The binder covered a surface of an Oscillospiraceae flavodoxin domain-containing protein where a positively charged loop leads into a helix, beside a pair of strands.

Target sequence: MKYNLIFYLSRKTSYCEKALRKALAPIGGEAHLITSATTPVELGAQVSRSLKLCPLTVIIGGFDSFEDDNLRVVLSRVFSNSALTLDNMRKLSAVSGSEGYIVRDKNQILLSFPDSPEDITEMCGEELLEYIGSKLSSVNG

Starting minibinder, 78 residues: RTIEEEAWKEFLKIQAKARNNPLEDQEAILDILIERIEEIFELLKENGIEPSEELIEYYEDALDFREDVRERLREARR

Predicted complex (target, then binder):
């Protein structure tokens, strides 16, 4: 299963990359492209391109920004111009109190994680991995 | 505090440049990032200011990233 990884204002990119790689390994996760954005425009462009090319897009970071730079605000703009909708967004939780998000379309999943390798590891539990694996296995048909 | 705050935008731009460039260019870009962080450590020291835990952790992450790049470059040259 190929995924694209997009860092957005992450300060722990190496540690988060390793946590994600380990977490997705049980379902055969393989990183195809790893990129980084520092502005809302860059993030929107990278997300839009990834949603067209890859069944799984993972964003790490952007949760501590305020105003127009905040990840939720950027994603709202991206989704208003695409086939994905915020109505399909669900929360992921960690004992730290941090939250992540999962958004699913018919053929693709977008994951959004905080800039925390520990939270990424916890949020990628068996339930989430089974959901991702089951939903994306039909894309190969 | 103000010293670190002004530096963060620059740090993240250099880091993103490393992530967005081919492997053969990443080590040199990370050398620039790491050197810049070390300059900020020296500036803080000159002003009697302890670096934040966040800056220290960022430095360690950047060093880890550079080591990963060095390992990948060694494997590509085998």
């Amino acid at each position: 299963m190929k995924y694209n990884l997009i860092f957005y204002l992450s300060r722990k990119t190496s540690y988060c990359e390793k946590a994600l790689r380990k977490a997705l390994a049980p379902i055969g996760g393989e990183a195809h492209l790893i990129t980084s954005a520092t502005t809302p425009v860059e993030l929107g462009a990278q997300v839009s391109r990834s949603l067209k090319l890859c069944p799984l897009t993972v964003i790490i970071g952007g949760f501590d920004s305020f105003e127009d730079d905040n990840l939720r605000v950027v994603l709202s703009r991206v989704f208003s111009n695409s086939a994905l909708t915020l109505d399909n967004m669900r929360k992921l939780s960690a004992v730290s109190g941090s939250e992540g998000y999962i958004v699913r379309d018919k053929n693709q999943i977008l994951l959004s994680f905080p800039d925390s390798p520990e939270d990424i590891t916890e949020m990628c539990g068996e339930e989430l991995l089974e959901y991702i694996g089951s939903k994306l296995s039909s894309v190969n048909g | 505090r103000t010293i670190e705050e002004e530096a963060w935008k620059e740090f993240l731009k250099i880091q993103a440049k490393a992530r967005n460039n081919p492997l053969e260019d990443q080590e040199a870009i990370l050398d620039i990032l790491i050197e810049r962080i070390e300059e900020i450590f020296e500036l803080l020291k000159e002003n009697g200011i302890e670096p934040s835990e966040e800056l220290i952790e960022y430095y360690e992450d950047a060093l880890d990233f550079r080591e990963d790049v060095r390992e990948r470059l060694r494997e590509a040259r085998r």

Binder helix 1 lay against the target's L9–K12 loop and the strands carrying F7 and S36, while helix 3 met the loop and the helix beginning at T13. All structures and binding outcomes here were computed, not measured. Each round mutated the incumbent, the best design so far.

Round 1 assessed L12Q, and the variant was predicted to bind less strongly than the incumbent. Glutamine kept this helix 1 position against target L9, but a polar amide probably suited that hydrophobic neighbour less well.

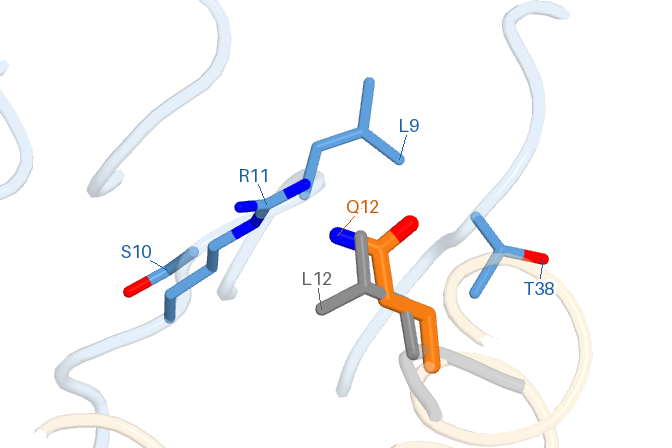
L12Q beside target L9, S10, R11 and T38, with the old side chain gray, the new one orange and target residues blue. Here and below, any dashes link polar atoms that lie close in one sampled model; the discussion ignores those that don't recur across predictions.

Following E57D in round 2, predicted affinity was maintained, and the incumbent stayed. On helix 3, glutamate had only grazed target K12 and aspartate only grazed Y15, suggesting a peripheral position.

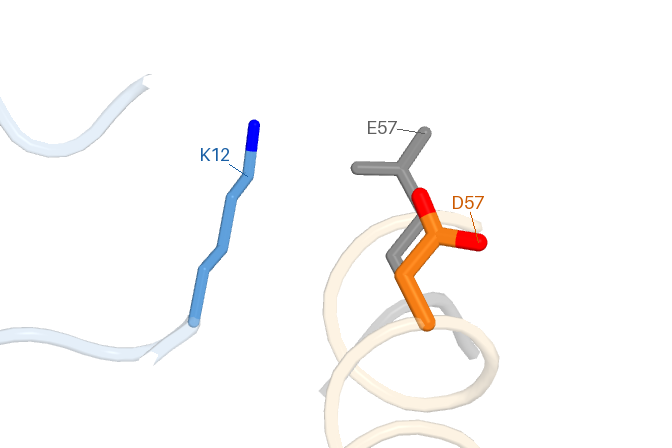
E57D beside target K12.

Round 3's R19L variant seemed likely, as modelled, to bind about as tightly as the incumbent, and was not kept. Leucine preserved helix 1's packing against target F7, T13 and S36, but lost arginine's hydrogen bond to T13 and salt bridge with E17. Packing may have mattered more than charge, although a new bond from binder Q15 to the target's S10 backbone could have compensated.

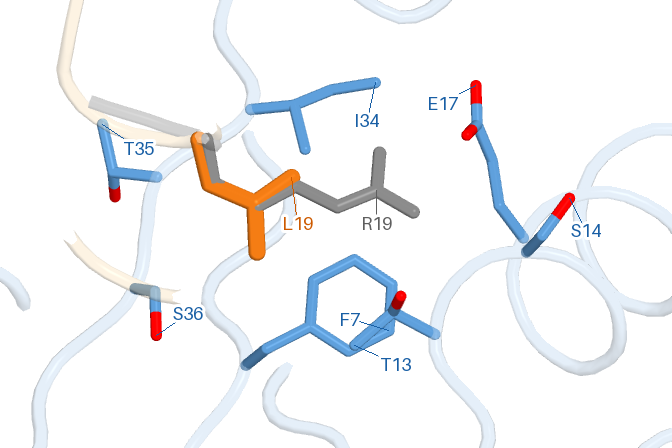
R19L among target F7, T13, E17 and S36.

Round 4 assessed A16N/D61W/D64Q, which was predicted to bind far less strongly than the incumbent. Binder A16 had rested on target S36, D61 had hydrogen-bonded to the backbone of target T13, S14 and Y15, and binder D64 had paired with target K18. Aspartate suits the exposed amides at a helix's start, as tryptophan cannot, but the variant had no reliable placement and no single mutation could be blamed.

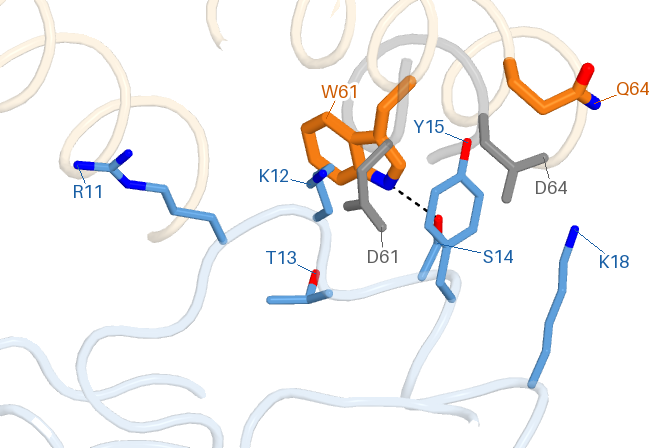
D61W/D64Q beside target R11–Y15 and K18.

After Y58R in round 5, computed affinity fell sharply. Like tyrosine, the helix 3 arginine lay against target R11, and it added a hydrogen bond to the S10 backbone. Bringing like charges together was plausibly costly, and binder D61 also lost its bond to the target's Y15 backbone.

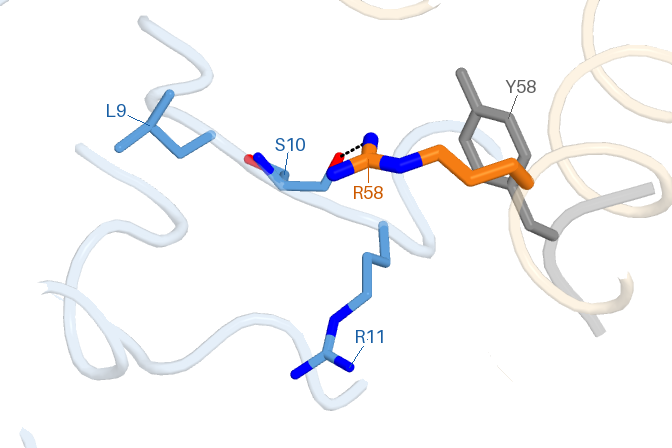
Y58R beside target L9, S10 and R11.

The Q15H/E60L/D61V variant of round 6 was expected to bind far less tightly than the incumbent. Binder Q15 had touched target T13, and binder E60 had skimmed target Y15; the new complex could not be modelled with confidence. Valine cannot reproduce the hydrogen bonds of binder D61, a plausible cause that was not isolated.

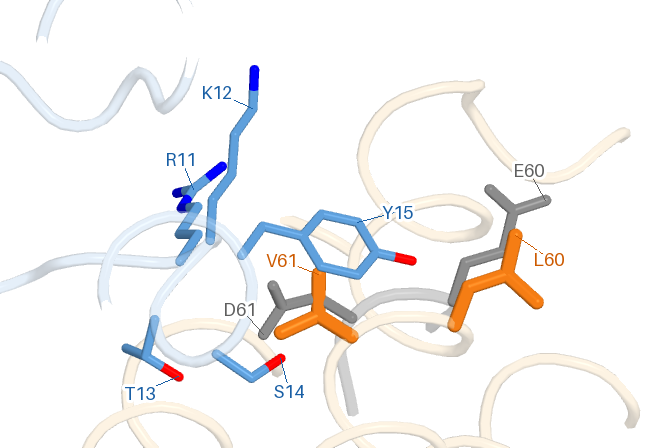
E60L/D61V beside target R11–Y15.

Round 7 examined L12Y/R19D/D61Q, and predicted binding was far weaker than the incumbent's. Binder Y12 gained a hydrogen bond to target R11, while binder D19 bonded to target S36 but lost F7 and E17. Binder Q61 bonded to the target's R11 backbone instead of T13–Y15, and binder D64 lost its salt bridge. The new bonds apparently did not make up for those lost.

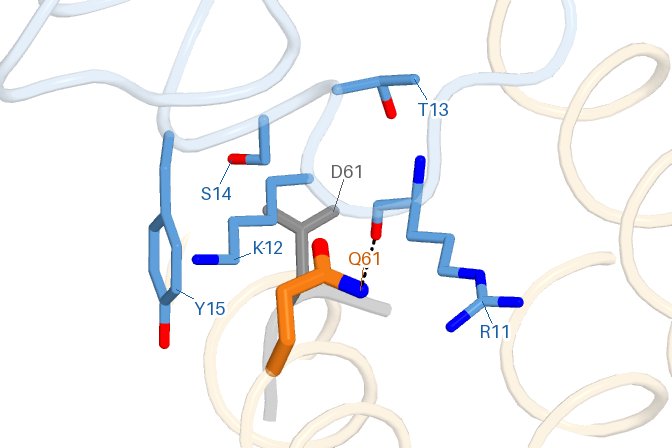
D61Q beside target R11–Y15.

With Y58F in round 8, predicted affinity increased, and the variant became the incumbent. The ring still lay against target R11, as aromatic rings often do with arginine, and binder Q15 gained a hydrogen bond to the target's S10 backbone. The contacts did not clearly explain why removing the hydroxyl helped.

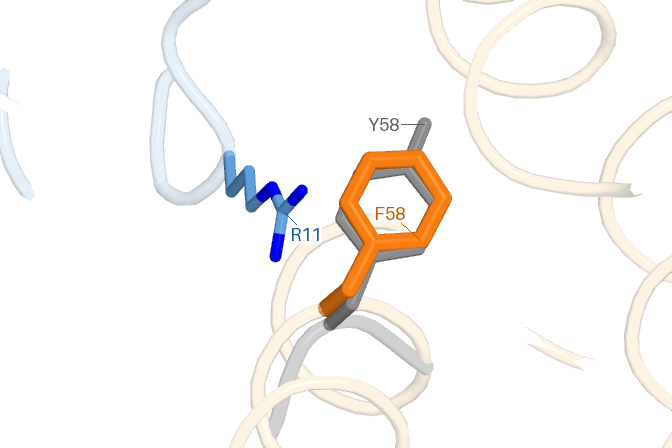
Y58F beside target R11.

Taken alone, L12Y in round 9 was expected to bind far less tightly than the new incumbent. Leucine had only brushed target L9–R11 and T38, whereas tyrosine pressed on L9. Binder Q15 lost target T13, and binder E60 and D61 lost hydrogen bonds to target Y15, suggesting that the larger ring shifted the interface.

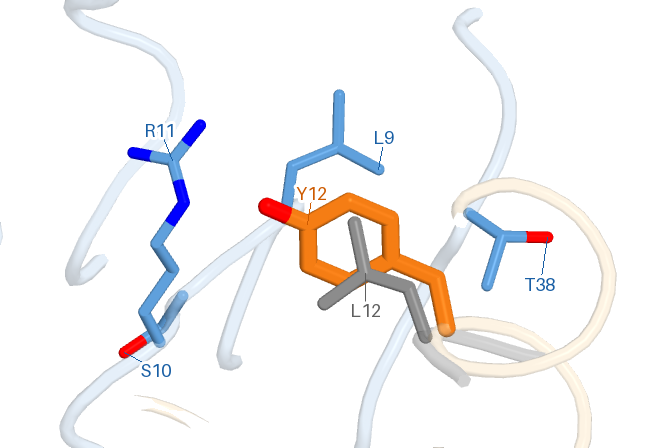
L12Y beside target L9, S10, R11 and T38.

Round 10 assessed R19H/F58L/E60M, which was predicted to bind less strongly than the incumbent. Histidine kept arginine's packing and its bond to target T13, adding T35 but losing E17. Leucine still met target R11, and methionine retained a backbone hydrogen bond with target Y15. Losing the aromatic ring at binder position 58 may have contributed.

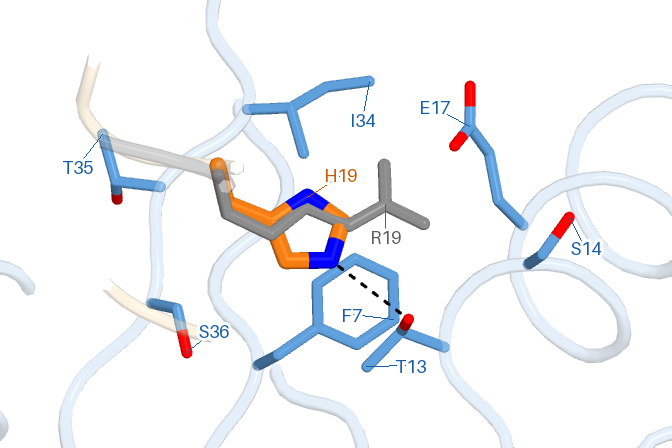
R19H among target F7, T13, E17, T35 and S36.

Following W8F/R19Y/F65Y in round 11, computed affinity rose, and all three mutations were carried forward. Binder Y19 gave up the salt bridge with target E17 but kept F7, S36 and the hydrogen bond to T13, while extending across I34 and T35. Binder F8 still rested on target R11, binder Y65 scarcely reached target S14, and binder D61 gained a further bond to target T13. Broader coverage of the strands was a plausible explanation, though no mutation was tested separately.

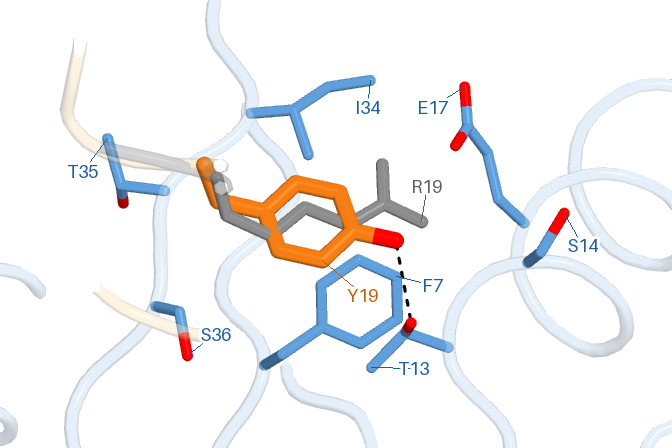
R19Y among target F7, T13 and I34–S36.

Round 12's reversion, F58Y, seemed likely in the prediction to bind about as tightly as the incumbent, so F58 stayed. Either ring lay against target R11, and phenylalanine's earlier advantage apparently depended on the surrounding sequence.

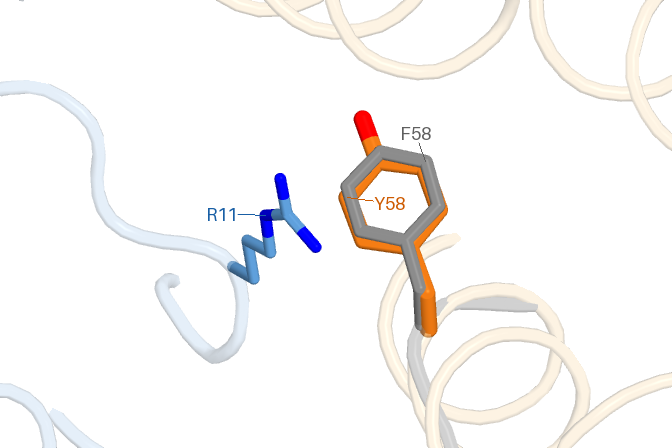
F58Y beside target R11.

Round 13 examined N20F/D61N/D68Y, and predicted binding was far weaker than the incumbent's. Binder position 20 lost its hydrogen bond to the target's S36 backbone, and position 68 lost its polar links to target S14 and K18. Asparagine kept the contacts of binder D61 but lacked its charge, which probably complemented the positive end of the target helix. Any of these losses could have contributed.

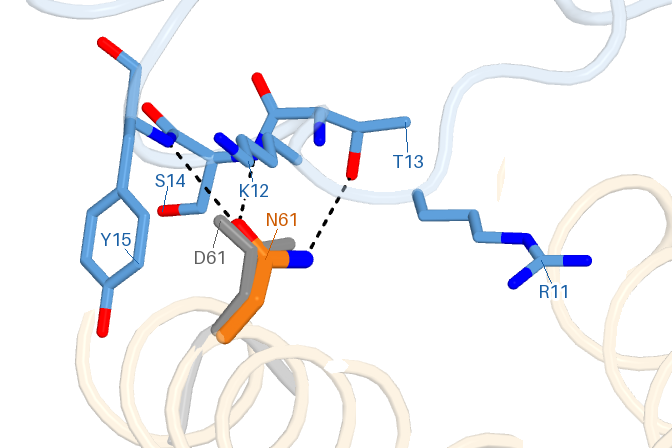
D61N beside target R11–Y15.

After A16L in round 14, modelled affinity dropped steeply. On helix 1, alanine had sat against target S36; leucine also reached L9 and T38. However, binder L12 lost target L9, binder Y19 lost target S36, and binder Q15 lost its bond to target S10, suggesting that the added bulk displaced its neighbours.

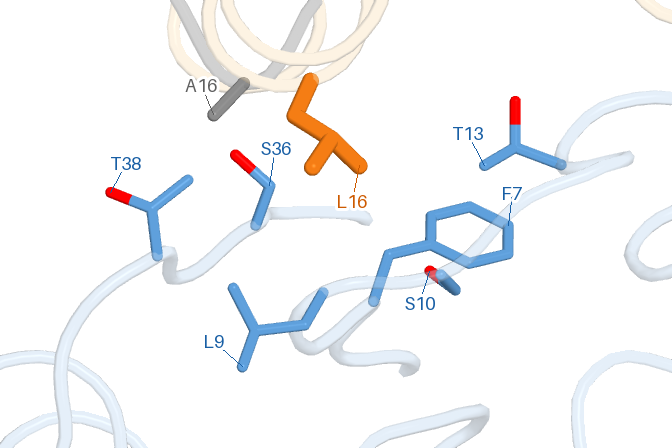
A16L among target L9, S36 and T38.

On its own, A16M in round 15 was expected to bind far less tightly than the incumbent. Methionine reached target F7, S10, S36 and T38, but binder Q15 and Y19 suffered the same losses as with leucine, and binder F58 left target R11. Even a flexible side chain seemed too large here.

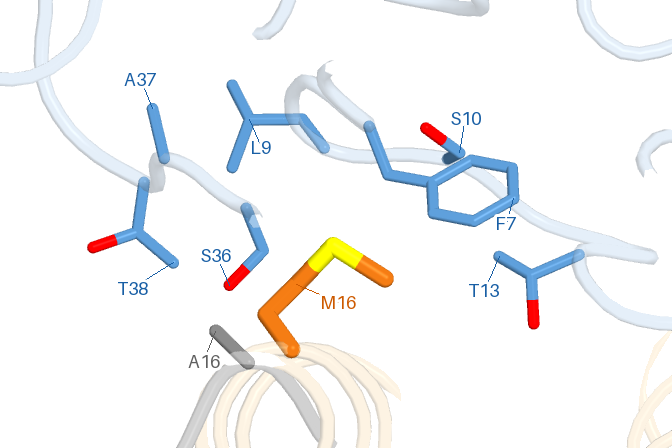
A16M among target F7, S10, S36 and T38.

Round 16 assessed D68G, which was predicted to bind about as strongly as the incumbent and was not kept. Glycine removed this helix 3 position's hydrogen bond to target S14 and salt bridge with K18. Those links seemed dispensable, perhaps because binder D64 engaged the same residues.

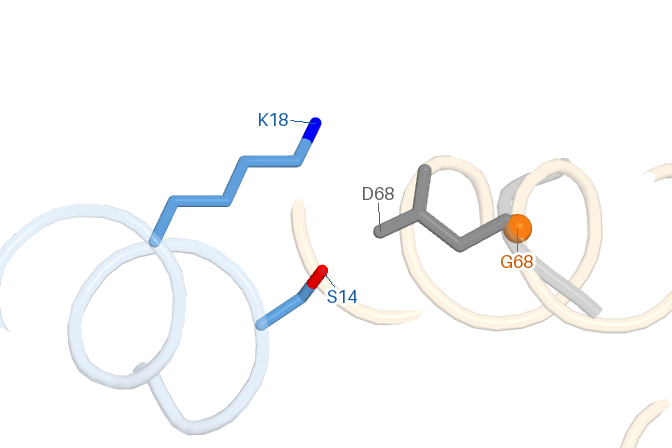
D68G beside target S14 and K18.

Following E5W/F8H/D64E in round 17, predicted affinity decreased. Binder position 5 made no lasting contact in either form, and histidine only grazed target R11, where phenylalanine had rested. The longer binder E64 kept the salt bridge with target K18 but lost the hydrogen bond to S14. Either loss might have accounted for the decline.

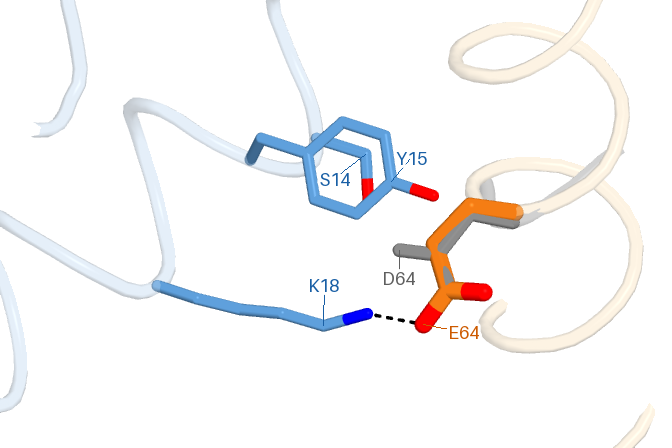
D64E beside target S14, Y15 and K18.

The best design overall came from round 11 and carried W8F/R19Y/Y58F/F65Y. It had a confidently modelled interface and was predicted to bind more strongly than the starting design.

Final sequence: RTIEEEAFKEFLKIQAKAYNNPLEDQEAILDILIERIEEIFELLKENGIEPSEELIEFYEDALDYREDVRERLREARR

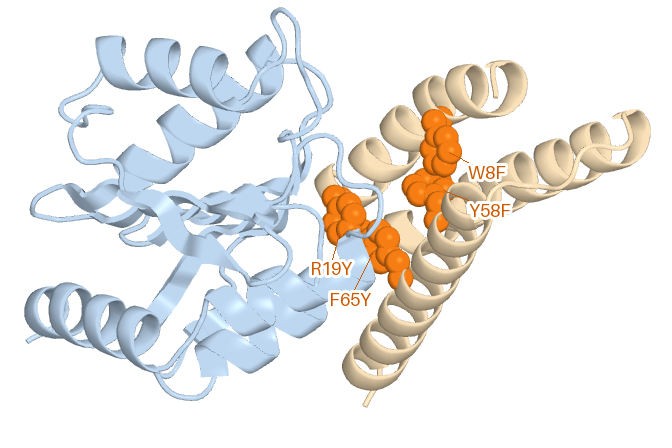
The final complex, with the target pale blue, the binder pale orange and side chains that differ from the start as orange spheres.

On binder helix 3, the predictions favored aspartate at position 61, facing the target's T13–Y15 backbone, and at position 64, bridging target S14 and K18, although both were only replaced alongside other mutations. Position 58 was best served by phenylalanine or tyrosine against target R11, whereas position 57 tolerated aspartate and position 68 glycine.

On binder helix 1, they favored a hydrophobic aromatic at 8 against target R11, leucine at 12 beside target L9, and a small alanine at 16 against target S36. Position 19 suited a side chain that covered the target's F7, T13 and S36, with tyrosine in the best combination, while binder Q15 and N20 supplied hydrogen bonds to the target backbone. The predictions argued against bulk at 16, glutamine or tyrosine at 12, arginine at 58 and replacing D61, even where a mutation brought new contacts of its own.